The target is the expansin-like CBD domain of Expansin-A21 from Arabidopsis thaliana.

Target sequence: NILTILPYNVGGAGDIIAVSAKGSKTAWVVMSRYWGQNWTTNVNLTGQSVSLRVTTSDGITKDFTDVMPASWGFGQTFDG

Starting minibinder: GSSLFFFVVGMEVERGRYHVILARRKDRLHIFLYKDRGRKSVLVVEVDLERKRATILRRRGSKASKEQLEVIAEALRRAGYSEEIVEAVLERIR

Predicted starting complex, target first:
Amino acid sequence: NILTILPYNVGGAGDIIAVSAKGSKTAWVVMSRYWGQNWTTNVNLTGQSVSLRVTTSDGITKDFTDVMPASWGFGQTFDG
Amino acid sequence: GSSLFFFVVGMEVERGRYHVILARRKDRLHIFLYKDRGRKSVLVVEVDLERKRATILRRRGSKASKEQLEVIAEALRRAGYSEEIVEAVLERIR
Repeated sequence: NILTILPYNVGGAGDIIAVSAKGSKTAWVVMSRYWGQNWTTNVNLTGQSVSLRVTTSDGITKDFTDVMPASWGFGQTFDG
Repeated sequence: GSSLFFFVVGMEVERGRYHVILARRKDRLHIFLYKDRGRKSVLVVEVDLERKRATILRRRGSKASKEQLEVIAEALRRAGYSEEIVEAVLERIR
């Protein structure tokens, strides 16, 4: 299954230049920019909580630990 | 500080060279319009669903083209938004 994430409302920190995801049962995986600000991976993360690591153009990297609970589904929005 | 939201994409509407993503959080709807798979949206609209009011957060260029109006209306209707919401958006960006 493919996971595509759209991060939005990035205040003051500049554009997003990298996103990585980590499932509860996986290592960190680098996501690919698909189109626009859509970041994708084909690593199967269904049923796992997901942490996101976001790097902005100012060079700052922030981790959002378990921002997506294991019950996450398509069409849902999670607060960072 | 900054607020960052993560939308898990489930549906996108594609028409011609345009892609629309609708990301809803509570009573706010964000409409993201992309052209030619560009890195930045050419239009971002925030809709206050309670007040039925649209605000342009980003616009690259002038008023919306016919094609932009059509793809956004299609996306809103497919997502089940009322004609009142559709018209509020179209009127704001026209």

Every structure and every change in binding described here came from computation, not from measurement.

## Variant 1: F5->Y/S62->K

The binder's F5 paired its backbone with target Y8 and lay against Y8 and D79, while S62 had no lasting target contact. Predicted binding was much stronger with these replacements, making this the running best. Y5 kept the old contacts and also reached target N9, whereas K62 stayed off the interface. That made the tyrosine the likelier cause, though it was not tested alone.

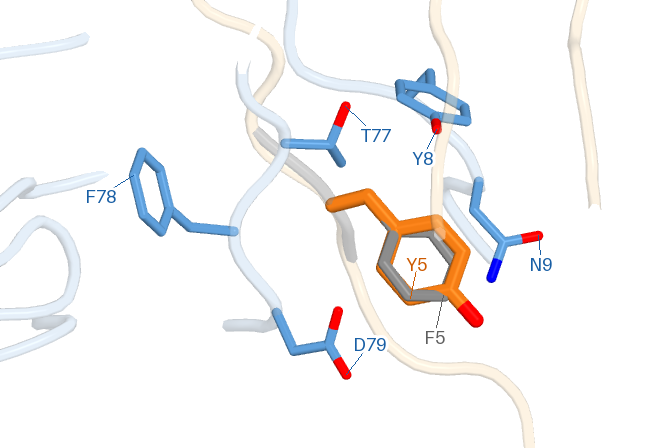
F5->Y near target Y8, N9 and D79, with the old side chain gray, the new one orange and target residues blue. Dashes in these pictures mark polar contacts in a single prediction; a bond that most other predictions lack is treated as absent in the text.

## Variant 2: F6->Y/V9->H/G38->P

Binder F6 sat among hydrophobic target residues, including I5, L52, F64 and V67. V9 and G38 made backbone hydrogen bonds to target T4 and G36, respectively. The trio was predicted to weaken binding greatly. No reliable pose emerged, so contacts offered no explanation. Burying a hydroxyl may have been costly, or proline may have distorted the loop.

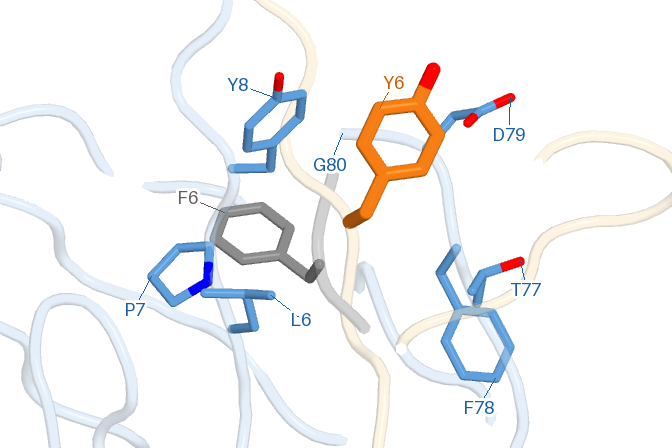
F6->Y beside target P7, F78 and G80.

## Variant 3: L4->Y/R25->Y

Binder L4 touched target P7, Y8, V10, V54 and F64, and R25 formed a salt bridge with target D79. Predicted binding came out weaker. Y4 reached target N9, A13 and I16, but Y25 could only rest against T77 and D79. Losing the charge pair plausibly outweighed the added contact.

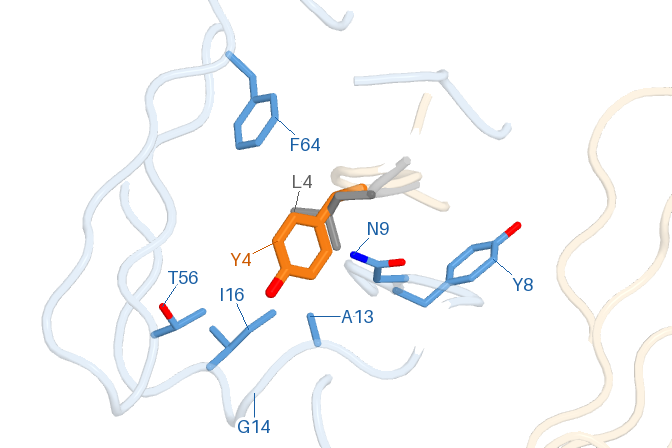
L4->Y among target Y8, N9, A13, I16 and F64.

## Variant 4: S2->T/R24->H/R39->Y

On the binder, S2 grazed target N9, the R24 backbone bonded to target T77, and R39 sat near the similarly charged target R33. Predicted binding was essentially unchanged, and the replacements were dropped. T2 leaned on N9, H24 kept the backbone bond, and Y39 met target R33 and W35. Relieving the charge repulsion brought no net benefit in this combination.

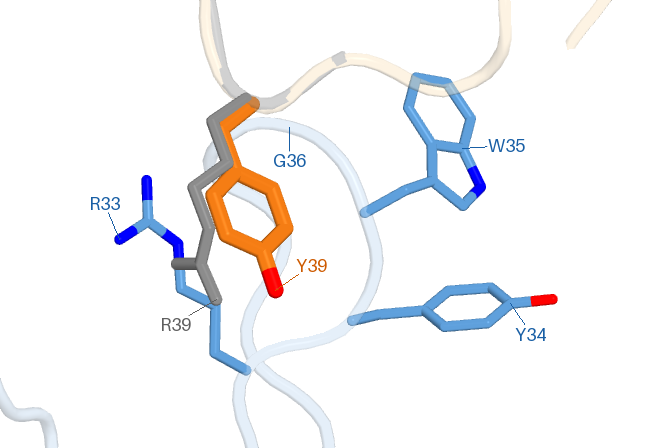
R39->Y next to target R33 and W35.

## Variant 5: S2->E/V13->I

Binder S2 only brushed target N9, and V13, in the second strand, had no consistent target partner. Predicted binding was probably weaker, so variant 1 remained the running best. Neither E2 nor I13 changed those contacts, leaving the result unexplained.

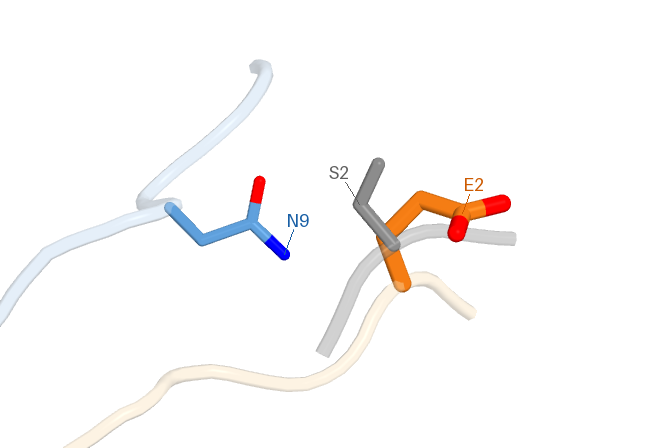
S2->E near target N9.

## Variant 6: F7->H/R39->E

F7, in the binder's first strand, lay against target L6, Y8 and G75, while R39 still faced target R33. This pair was predicted to strengthen binding slightly and was carried forward. H7 gave up side-chain contact with L6 but hydrogen-bonded to target T77 and the Q76 backbone. E39 turned a repulsion into a salt bridge with R33. Either polar match could have helped.

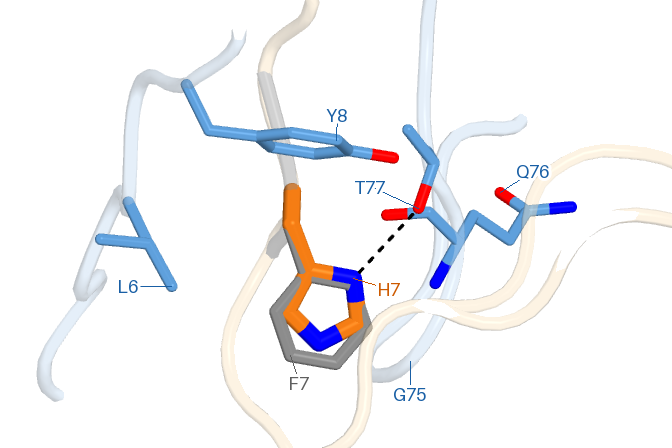
F7->H with target L6, Y8, G75, Q76 and T77.

## Variant 7: H7->F/R24->E

Binder H7 had hydrogen bonds to target Q76 and T77, and R24 reached T77 through its backbone. Replacing both made predicted binding much weaker. F7 regained target L6 but lost the histidine's polar bonds, while E24 kept its backbone bond. The drop exceeded the gain in variant 6, hinting that the charge reversal also hurt, perhaps because target D79 was nearby.

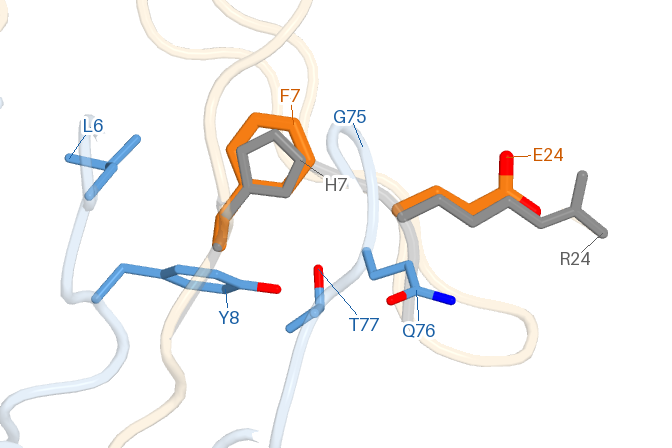
H7->F/R24->E around target L6, Q76 and T77.

## Variant 8: V8->A/A23->S

Binder V8 nestled against target M68, W72, F74 and F78, and A23 touched target Y8. The variant was predicted to weaken binding. A8 kept its backbone bonds but, of that hydrophobic cluster, reached only W72. S23 added hydrogen bonds to target Y8 and T77, which apparently did not make up for the emptier pocket.

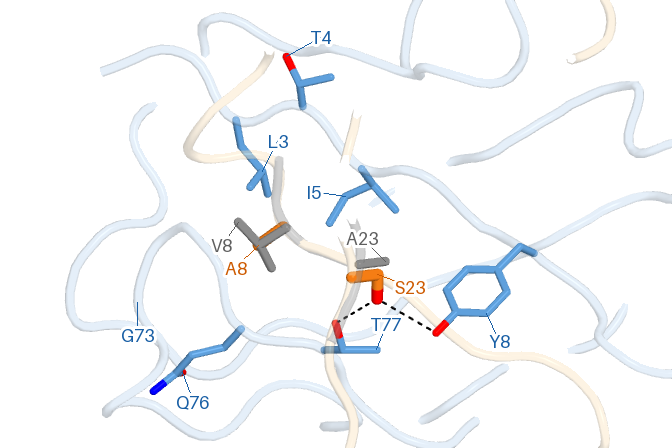
V8->A/A23->S with target I5, Y8, Q76 and T77.

## Variant 9: F6->I/E39->Q

Binder F6 occupied its hydrophobic pocket, and E39 paired with target R33. Predicted binding stayed about level, leaving variant 6 as the running best. I6 held target I5, P7, L52 and V67 but lost V54, F64 and G80, and Q39 made no salt bridge. This suggested that a smaller hydrophobic residue could serve and that the bridge was dispensable.

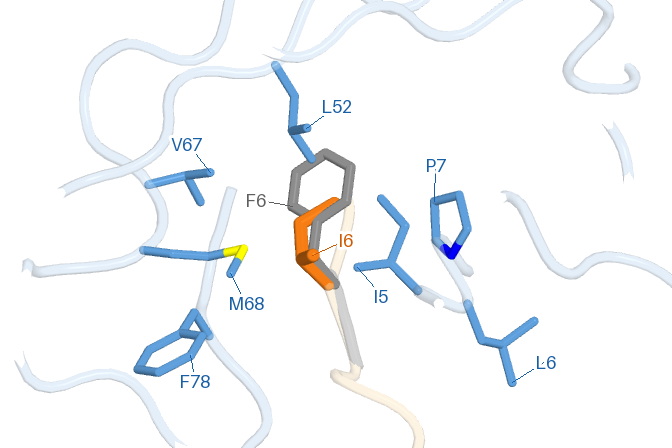
F6->I among target I5, P7, L52 and V67.

## Variant 10: G1->V/V8->M/E39->H

Binder G1 had no stable target contact, V8 sat by target M68 and W72, and E39 bridged to target R33. The result was weaker predicted binding. V1 remained free, and H39 touched target R33 and W35 without a salt bridge. M8 reached target L3 and I5 but left F74, and binder H7 lost its bond to target Q76. The longer side chain may have nudged the strand.

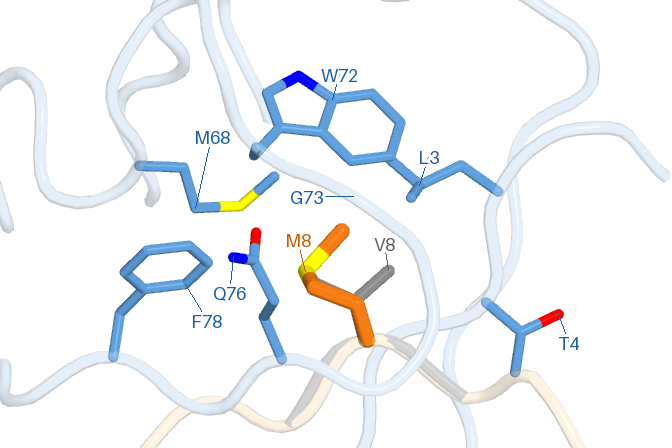
V8->M near target L3, M68, W72 and F78.

## Variant 11: V8->F/R25->N

Binder V8 contacted the same hydrophobic cluster, and R25 held its salt bridge to target D79. With these replacements, predicted binding was far weaker. Like methionine, F8 traded target F74 for L3 and I5, while N25 offered D79 only a hydrogen bond. An oversized ring, the missing charge or both could have been responsible.

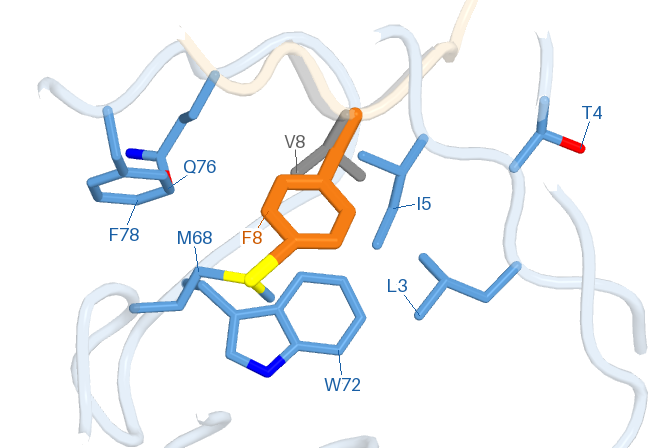
V8->F beside target L3, I5, M68, W72 and F78.

## Variant 12: E12->V/H30->R/S41->A

Binder E12 rested on target W35 and H30 on target Y8, while S41 had no regular target contact. Together the replacements were predicted to strengthen binding, and all were kept. V12 still met W35, probably a better match for its nonpolar ring. R30 retained Y8 and added a hydrogen bond to target N9, and A41 stayed clear of the target. Binder E39 lost its salt bridge, another sign that it was optional. No single replacement could be credited.

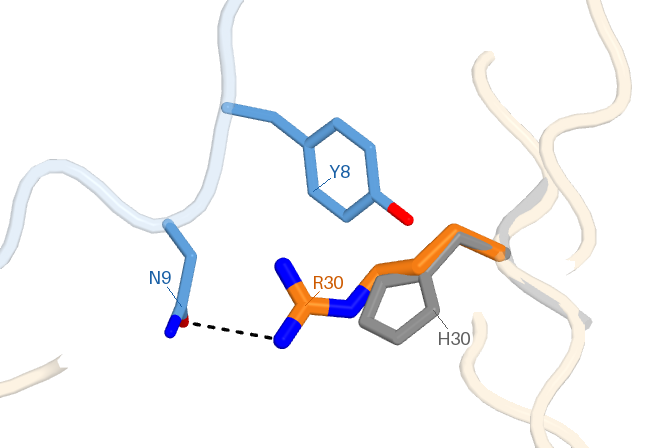
H30->R next to target Y8 and N9.

## Variant 13: A23->N/G38->L

Binder A23 lay against target Y8, and G38 shared a backbone hydrogen bond with target G36. Predicted binding weakened sharply. N23 now touched target T77, L38 turned up at Y8, and binder V12 and H19 lost target W35. The binder appeared to have shifted, perhaps because one or both sites lacked room for a larger residue.

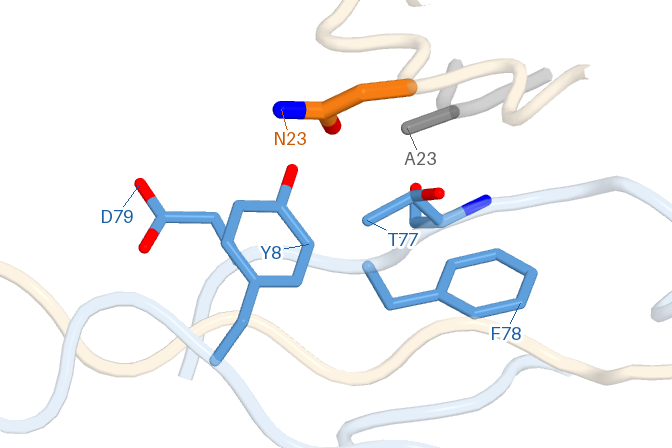
A23->N near target Y8, T77 and D79, with the old binder overlaid on the new pose.

## Variant 14: S2->E/L4->F

Binder S2 skimmed target N9, and L4 contacted target Y8, V10, V54 and F64. Predicted binding hardly moved, so the running best stood. E2 hydrogen-bonded to N9, and F4 exchanged V10 for target N9, I16 and T56. Losses elsewhere, including binder S3 and Y5 contacts with N9, may have offset these gains.

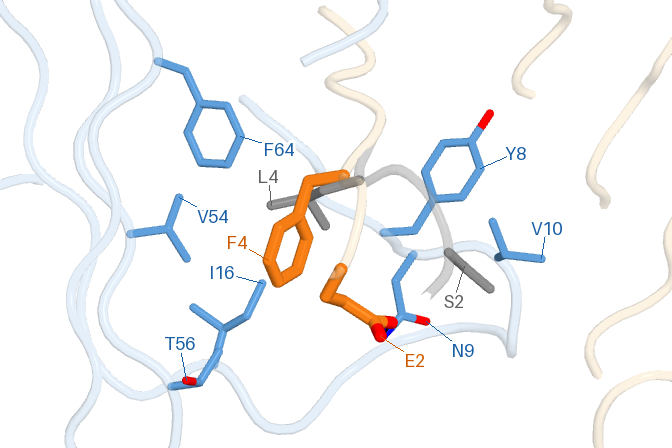
S2->E/L4->F among target N9, I16, V54, T56 and F64.

## What this target wants

The best design overall was variant 12, carrying F5->Y/F7->H/E12->V/H30->R/R39->E/S41->A/S62->K. Its predicted binding was much stronger than the starting design's.

Final sequence: GSSLYFHVVGMVVERGRYHVILARRKDRLRIFLYKDRGEKAVLVVEVDLERKRATILRRRGKKASKEQLEVIAEALRRAGYSEEIVEAVLERIR

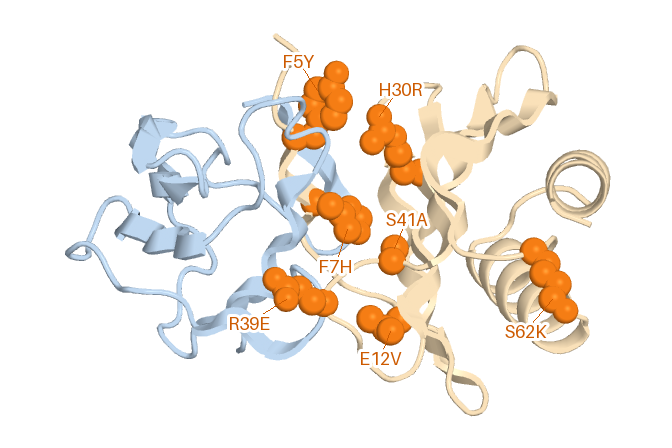
The final complex, with the target pale blue, the binder pale orange and side chains that differ from the start as orange spheres.

The predictions favored an interface built on binder residues 4 to 9, whose backbone paired with the target around T4 to Y8 and G75 to G80. Along that stretch, they favored hydrophobic side chains at 4 and 6, tyrosine at 5, hydrogen-bonding histidine at 7 and valine at 8. Around it, the preferred design had a nonpolar residue at 12 against target W35, arginine at 25 for target D79, and arginine at 30 for target Y8 and N9. Binder position 39 seemed tolerant.

Predicted binding was weaker in variants that shrank or enlarged binder V8, added a hydroxyl to F6, removed the charge of R25, made position 24 acidic, or replaced the small A23 or G38. Those replacements all came with others, so each is a likely hazard rather than a proven one.